# Side-chain choices for a minibinder against a KaiC domain protein

The target is a KaiC domain-containing protein from Chloroflexota. Its binding site spans helices, strands and loops, mixing nonpolar side chains with charged ones.

Target sequence: MTRISSGIPALDEMLNGGFMPASSILLRGAPGTGKTTFAFQFLIEGLCQNPPQSGLLVAFEEFPESLYRDAASLGWDLKAFESSGLLQIMFTSPEVFLHSLSSPESTLTRRIHDYNIQRIALDSLTHFTRLTTNTHELRDLYNRIINGVRREGLTGLYLGEEMRSDFTIDEKGRLSFIVDCLLLLRYLEIDSAVERAITVLKMRSSDHDKQIHRFNIEASDEPHAPRIHIGPALQGKAGLLAGLTERRIISNVRSTQ

Starting minibinder, 63 residues: SKKEREKVLRILEAAQDELAWITDPSFRFDFSKIIRAAEKGELTAKQLKRMLKEAKEKYEEEQ

Here is the predicted structure of the unmutated complex.
């Protein structure tokens, strides 16, 4: 009853009914695995709820045209959603966002209240690494973001990149330890084809599907239809993630390993 | 200074609210450069206000 739909029916099933309300969700993945598409799907699903759950997308990119183009390629007219007043898109910088979030009288805080924002997506937490190289300071920044968003009663989806060094945002800031839910998007190479996969790695205070599932991204003419389609759990591939790095998983999935 | 830094952040927040709806690529490019310079501590509050005003006026003339 109190669960928050992801907008992806199979993912809601994997989450035993959806996200917990006012929880923090970290979605990790390499570029091109669909993180921004998940964020669109999550926010747009809120607009379909009864009553509607207004959404806020915070983008830290320098050239926002690509955001609108990417959505359009999947059949989403973001400007139409914005014009309804139920979707807000904010193009800003990490330091300004942090300052606004901690200020009760800020424009951000007032907008959250005036538009009854209930869902937020941040694209991407990677940009906060430019504020400090000190791992303790970065952890404090992440805690401030997550606690600030929760204090506003928002369900937060935070996009993170999977970095080659494995000692980047997650390890330095310990972000995976402070979120309530952790989703991982990866490329897999199966039978000489690159596939996308999703795994729920963590779900605090709830049971969840622990298996790896393939998924596809497909455009639609219907404004509210899911663009993300999660298939059945992978079978016989248990070793794909165990004991492997992301690089090995992609290169070693081939039948001729 | 701390006070100058707080002035800069207040100006950026106000500009964010006023200008958040603008998605024009040329404007976003100019705005991003201004924000990056402010984040690096390269601008006084007065310089920031002037640069934001100039960027906004350029955008409005093109409309």
């Amino acid at each position: 009853m109190t669960r928050i739909s992801s907008g992806i029916p199979a993912l809601d099933e994997m989450l035993n009914g959806g996200f917990m309300p006012a929880s923090s969700i970290l979605l990790r993945g390499a570029p091109g695995t669909g993180k921004t598409t998940f964020a669109f799907q999550f926010l747009i699903e809120g607009l379909c709820q009864n009553p509607p759950q207004s959404g806020l997308l915070v983008a830290f990119e320098e050239f926002p045209e690509s955001l609108y183009r990417d959505a359009a390629s999947l059949g989403w007219d973001l400007k139409a959603f914005e014009s309804s007043g139920l979707l807000q898109i904010m193009f800003t910088s990490p330091e300004v966002f942090l300052h606004s979030l901690s200020s009760p009288e800020s424009t951000l805080t007032r907008r959250i209240h005036d538009y009854n924002i209930q869902r937020i997506a941040l694209d991407s937490l990677t940009h906060f690494t430019r504020l400090t190289t000190n791992t303790h300071e970065l952890r404090d920044l992440y805690n401030r973001i997550i606690n600030g968003v929760r204090r506003e009663g928002l369900t937060g989806l935070y996009l993170g990149e999977e970095m080659r060094s494995d000692f980047t945002i997650d390890e330095k800031g310990r972000l995976s330890f402070i979120v309530d839910c952790l989703l991982l998007l990866r490329y897999l190479e199966i039978d000489s084809a690159v596939e996308r996969a999703i795994t729920v790695l963590k779900m605090r205070s709830s049971d969840h599907d622990k298996q790896i599932h393939r998924f596809n991204i497909e455009a639609s003419d219907e404004p509210h239809a899911p663009r993300i389609h999660i298939g059945p759990a992978l079978q016989g591939k248990a070793g794909l993630l165990a004991g492997l790095t992301e690089r090995r998983i992609i290169s070693n999935v081939r039948s001729t390993q | 200074s701390k006070k100058e830094r707080e002035k800069v952040l207040r100006i950026l927040e106000a500009a964010q609210d006023e200008l958040a709806w603008i998605t024009d690529p040329s404007f976003r490019f100019d705005f991003s450069k201004i924000i990056r310079a402010a984040e690096k501590g390269e601008l006084t509050a007065k310089q920031l206000k002037r640069m934001l005003k100039e960027a906004k006026e350029k955008y409005e003339e093109e409309q």

The binder's first helix lies against target Glu95, Val96, His99 and Thr107, while its second helix meets target Phe63, Pro64, Phe91 and Arg130. All structures and binding effects described here are computed, not measured. Each variant is made from, and compared with, the best design so far, called the template.

## 1. L12H/R28Y

Q: What happens with histidine at binder position 12, in the first helix, and tyrosine at 28, in the second?

A: Computed binding goes down sharply, and the template stays. Binder Leu12 rests on target Val96, and binder Arg28 lies against target Pro64 and Phe91, hydrogen-bonding to the latter's backbone. The variant cannot be placed reliably. Rigid rings may be poor substitutes for these side chains, but neither mutation is tested alone.

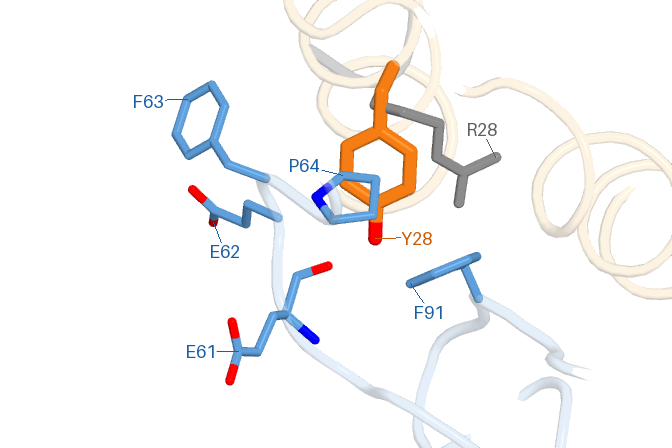
R28Y, overlaid on the earlier pose near target Glu62, Phe63, Pro64 and Phe91, with the old side chain gray, the new one orange and target residues blue. These views use one predicted model apiece and draw its polar contacts as dashes; the text follows the consensus of the predictions, so the two can differ.

## 2. E39D

Q: Does shortening the acidic side chain at 39, in the binder's second helix, matter?

A: The variant ranks higher and becomes the template. Binder Asp39 keeps the salt bridge to target Arg130 and trades a hydrogen bond with target Ser93 for packing, though it sits near the like charge of target Glu95. The binder shifts, gaining hydrogen bonds to target Tyr68, His99 and Thr107 while its Arg36 loses a salt bridge to target Glu62. The benefit may come from this overall repositioning.

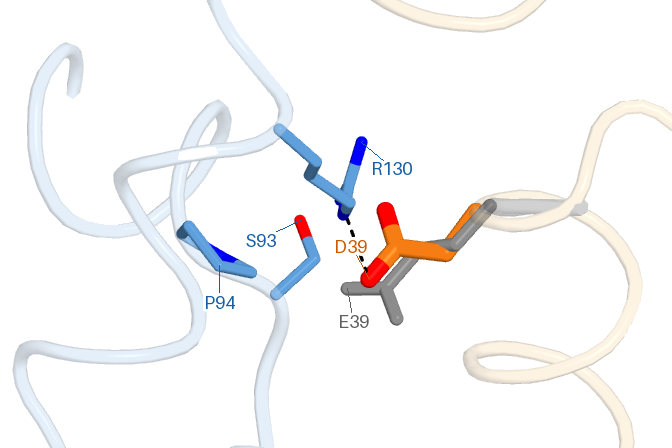
E39D beside target Ser93, Pro94 and Arg130, with the old binder overlaid on the new pose.

## 3. E13L/Q16V

Q: How does the binder fare when two polar residues of its first helix become nonpolar?

A: It ranks far lower, so neither mutation is kept. In the template, binder Glu13 hydrogen-bonds to target His99, while binder Gln16 touches target Met90 and Val96 and hydrogen-bonds to Thr92 and Ser100. The variant has no dependable pose to inspect. One possibility is that short, branched valine cannot fill the space glutamine reaches.

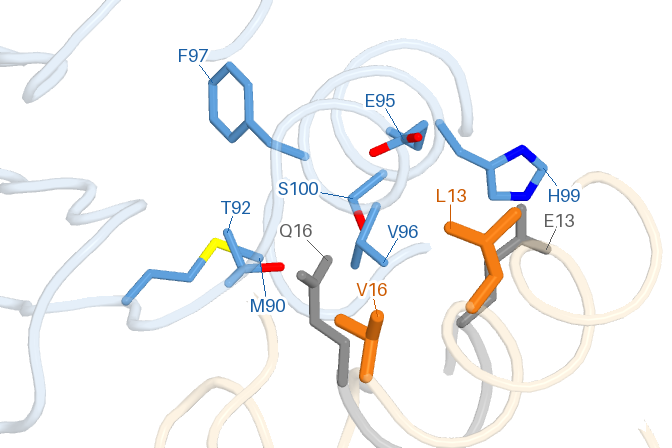
E13L/Q16V near target Met90, Thr92, Val96, His99 and Ser100.

## 4. L12M/R28Q

Q: What do methionine at binder position 12 and glutamine at 28 do together?

A: The modelled interface deteriorates, leaving the template unchanged. Binder Met12 covers target Val96 as leucine does. Binder Gln28 still meets target Pro64 and Tyr68, but lacks arginine's salt bridge to target Glu82 and its contacts with Ile89 and Phe91. Lost charge and reach at 28 are the likelier cause.

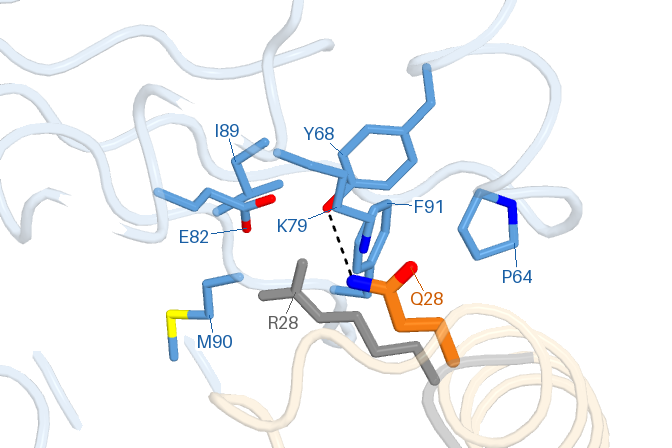
R28Q among target Pro64, Tyr68, Glu82, Ile89 and Phe91.

## 5. L9V/R28K

Q: What follows from valine at 9, in the binder's first helix, and lysine at 28?

A: Computed binding goes down steeply, and the pair is dropped. Binder Leu9 lies against target Glu95 and His99; valine is shorter and less suited to a helix. Lysine retains the charge of binder Arg28 but lacks its flat, hydrogen-bonding guanidinium group. Either difference could contribute, and with the variant's placement uncertain, contacts cannot separate them.

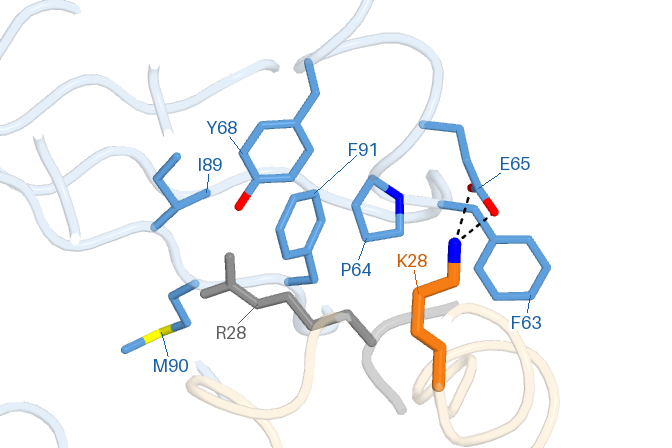
R28K near target Pro64, Tyr68, Ile89 and Phe91.

## 6. E13I/F29Q

Q: What if binder position 13 turns nonpolar while 29, in the second helix, turns polar?

A: The modelled interface improves greatly, and both mutations enter the template. Binder Ile13 gives up a hydrogen bond to target His99 but nestles against both His99 and Val96. Where binder Phe29 leans on target Phe63, Gln29 meets target Glu65 and hydrogen-bonds to its backbone. Each new side chain plausibly suits its surroundings better, though their shares of the gain are unknown.

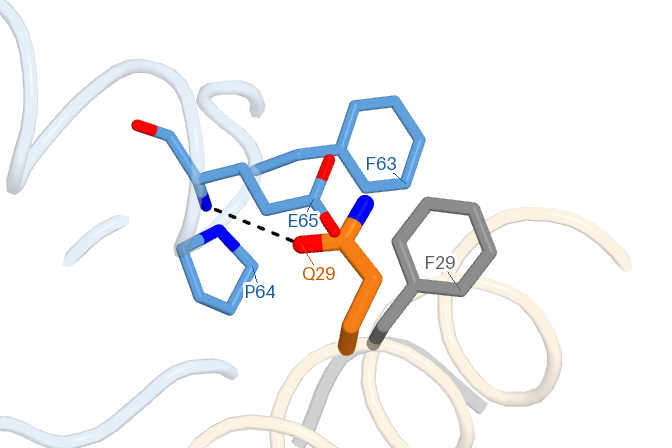
F29Q beside target Phe63, Pro64 and Glu65.

## 7. L9E

Q: How does a negative charge at binder position 9 affect the ranking?

A: This variant ranks far lower, so leucine stays. Binder Leu9 only grazes target Glu95 and Val96, and Glu9 makes no lasting contact. The pose changes, pulling binder Leu12 and Ile13 off target Val96, and binder Gln16 off target Met90. Repulsion from target Glu95 may be responsible, which would explain how a lightly engaged position can matter so much.

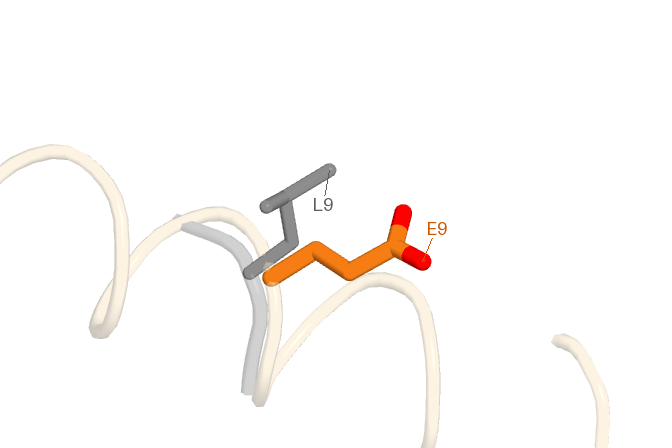
L9E, with the old binder overlaid on the new pose.

## 8. D17K/F31N

Q: What comes of reversing the charge at 17, in the binder's first helix, and placing asparagine at 31, in the second?

A: Computed binding goes down a long way, and the template stands. Binder Asp17 fits against target Thr107 and hydrogen-bonds to it through both side chain and backbone; Lys17 keeps only the bond from its own backbone. Binder Phe31 brushes target Phe91, a contact Asn31 lacks. The looser hold on Thr107 may be costly, as may putting a weak helix former at 31.

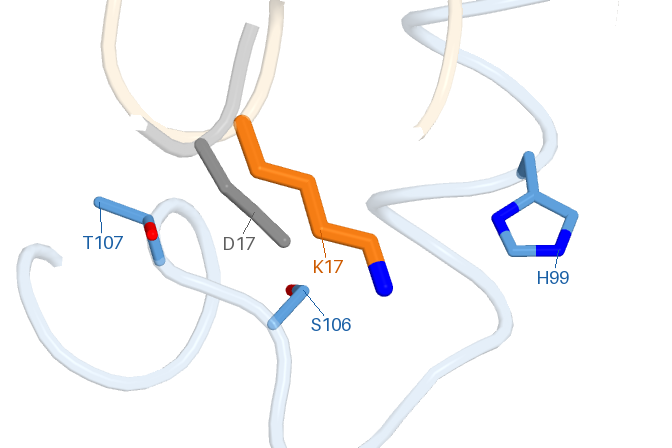
D17K near target His99, Ser106 and Thr107.

## 9. L12M/S32A

Q: How does methionine at binder position 12 fare alongside alanine at 32, in the second helix?

A: Computed binding goes up, making this the template. The contact partners are unchanged: target Val96 for binder Met12, and target Phe63 and Pro64 for binder Ala32. They therefore do not explain the gain. Flexible methionine might fit more closely, or alanine might steady the helix.

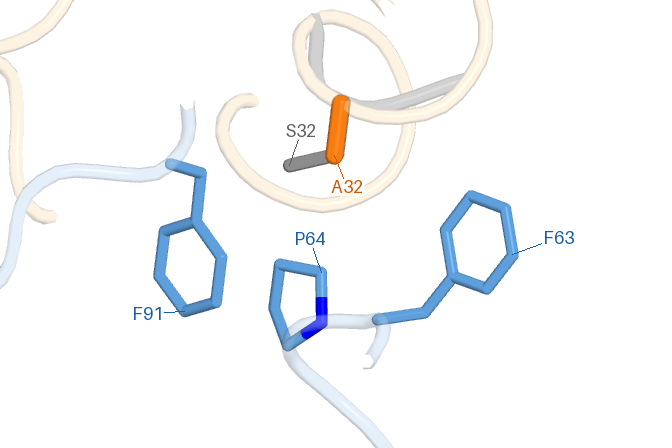
S32A beside target Phe63, Pro64 and Phe91.

## 10. D17E/R28K

Q: What happens when binder positions 17 and 28 change shape but keep their charges?

A: The ranking is about the same, and the template is retained. Binder Glu17 touches target Ser106 and Thr107 and still hydrogen-bonds to the Thr107 backbone. Binder Lys28 loses the bond to target Tyr68 but preserves the salt bridge to Glu82 and the bond to the Ile89 backbone. Lysine seems acceptable here, casting suspicion on L9V in variant 5, although that template differs.

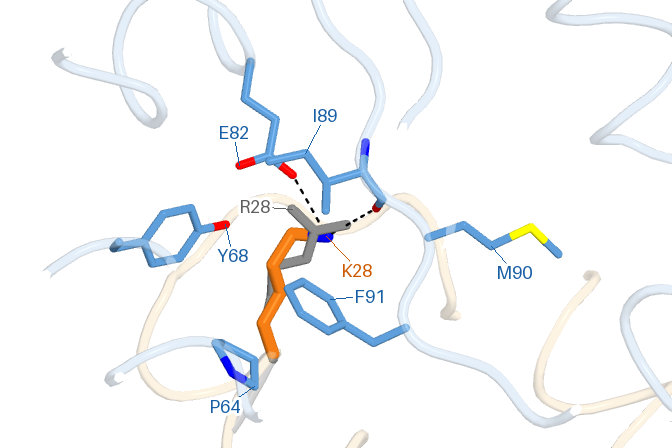
R28K among target Pro64, Tyr68, Glu82, Ile89 and Phe91.

## 11. P25A/R28P

Q: What is the effect of alanine at 25 and proline at 28 in the binder's second helix?

A: The modelled interface deteriorates severely, and neither mutation is carried forward. Binder Ala25 loses proline's contact with target Lys79. Binder Pro28 touches only target Phe91, giving up arginine's salt bridge and hydrogen bonds. Proline may also distort the helix here, consistent with binder Ala32 and Lys33 leaving target Phe63.

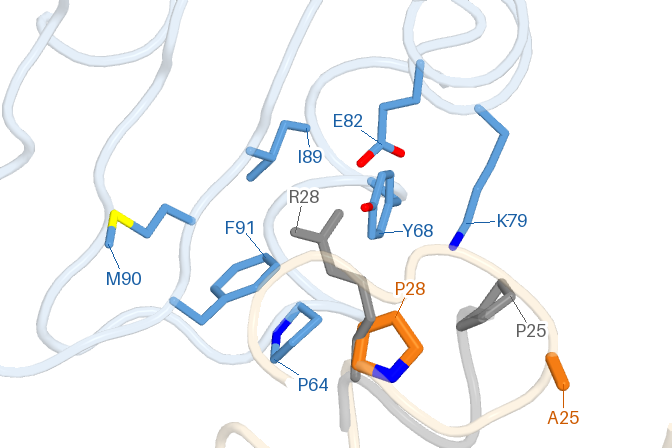
P25A/R28P near target Pro64, Tyr68, Lys79, Glu82 and Phe91.

## 12. A20G/K40Y

Q: How do glycine at 20, in the binder's loop, and tyrosine at 40, in its second helix, compare with the template?

A: The pair ranks higher and is carried forward. Binder Lys40 has no stable partner on the target, whereas Tyr40 lies against target Arg130. Aromatic rings pair well with arginine, and removing a positive charge nearby may help too. Binder Gly20 gives up a faint contact with target Ile89 but could let the loop relax. Either mutation may supply the gain.

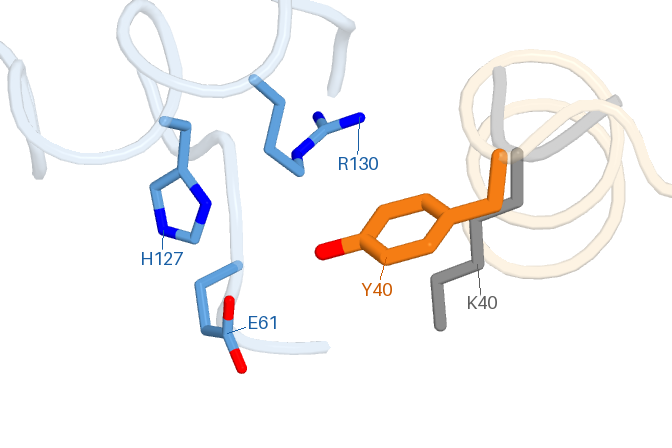
K40Y beside target Glu61, His127 and Arg130.

## 13. D17P/R36M

Q: What results from proline at binder position 17 and methionine at 36, in the second helix?

A: Computed binding goes down, so the template holds. Binder Pro17 still touches target Thr107 but makes none of aspartate's hydrogen bonds. Binder Met36 lies along target Glu61, Glu62 and Phe63 without arginine's bond to the Glu61 backbone, and it removes a positive charge beside this acidic loop. Packing apparently fails to replace the polar contacts at one or both positions.

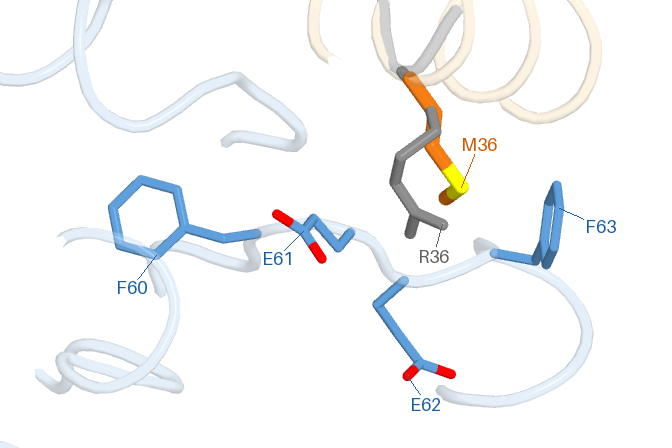
R36M along target Phe60, Glu61, Glu62 and Phe63.

## 14. A32S

Q: Does returning binder position 32 to serine change anything?

A: Computed binding stays about level, and alanine remains. Binder Ser32 meets target Phe63 and Pro64, missing only alanine's contact with Phe91. Either small side chain seems to fit. This suggests that L12M supplies the gain in variant 9, though the template has since changed.

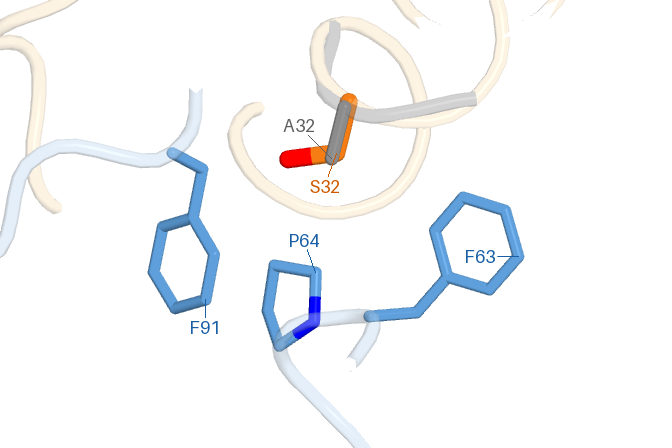
A32S near target Phe63, Pro64 and Phe91.

## 15. T23W/K33I

Q: What about tryptophan at 23, in the binder's loop, with isoleucine at 33, in its second helix?

A: The variant ranks much lower and is set aside. Binder Trp23 reaches target Ile89, Met90 and Arg111, but the backbone hydrogen bond from position 23 to target Lys79 disappears. Binder Trp21 also loses contact with target Leu56 and Met90. Since binder Ile33 touches target Phe63 as lysine does, competition between the tryptophans for one patch is the more plausible cause.

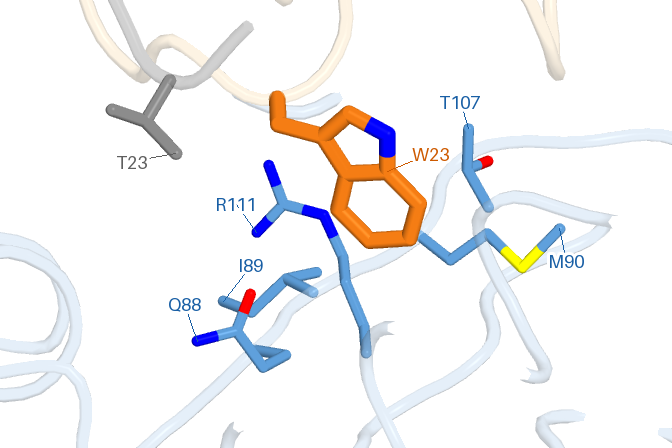
T23W near target Ile89, Met90, Thr107 and Arg111, with the old binder overlaid on the new pose.

## 16. Q16M

Q: How does methionine compare with glutamine at binder position 16?

A: The two rank about equally, and the template keeps glutamine. Binder Met16 preserves the packing against target Met90 and Val96 without the hydrogen bond to Thr92. Reach may matter more than polarity here, which also fits the result with shorter valine in variant 3.

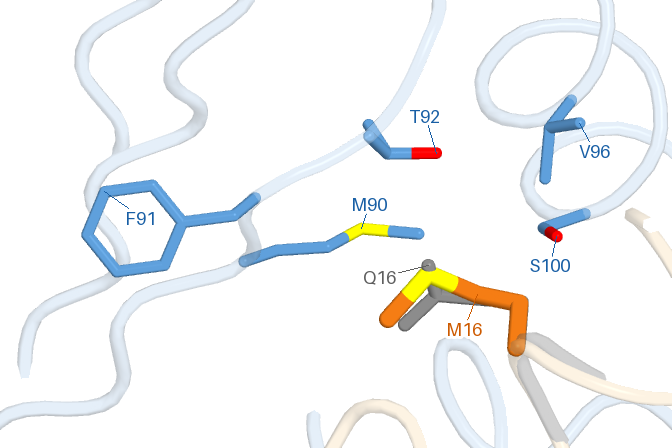
Q16M among target Met90, Thr92, Val96 and Ser100.

## The design and its target

The best design is variant 12, which carries L12M/E13I/A20G/F29Q/S32A/E39D/K40Y. It ranks far higher than the start, and its interface is predicted with confidence.

Final sequence: SKKEREKVLRIMIAAQDELGWITDPSFRQDFAKIIRAADYGELTAKQLKRMLKEAKEKYEEEQ

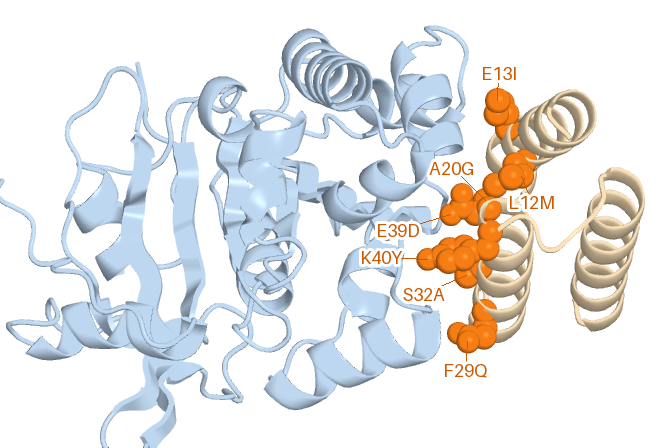
The final complex, with the target pale blue, the binder pale orange and side chains that differ from the start as orange spheres.

On the binder's first helix, the predictions favor nonpolar side chains: Leu9 beside target Glu95, with Met12 and Ile13 over target Val96. Position 16 accepts a long, unbranched glutamine or methionine reaching target Met90, and 17 suits an acid that hydrogen-bonds to target Thr107. In the loop, binder Trp21 appears to need room against target Leu56, Met90, Leu108 and Arg111.

On the second helix, they favor a long, positive side chain at 28 for target Glu82, a small one at 32 against target Phe63 and Pro64, and binder Asp39 and Tyr40 around target Arg130. Binder Gln29 and Arg36 add hydrogen bonds to the backbone of target Glu65 and Glu61, respectively.

The predictions most clearly disfavor glutamate at binder position 9. Paired mutations, which give less certain evidence, also argue against valine at 9 or 16, lysine or proline at 17, tryptophan at 23, and any uncharged residue tried at 28.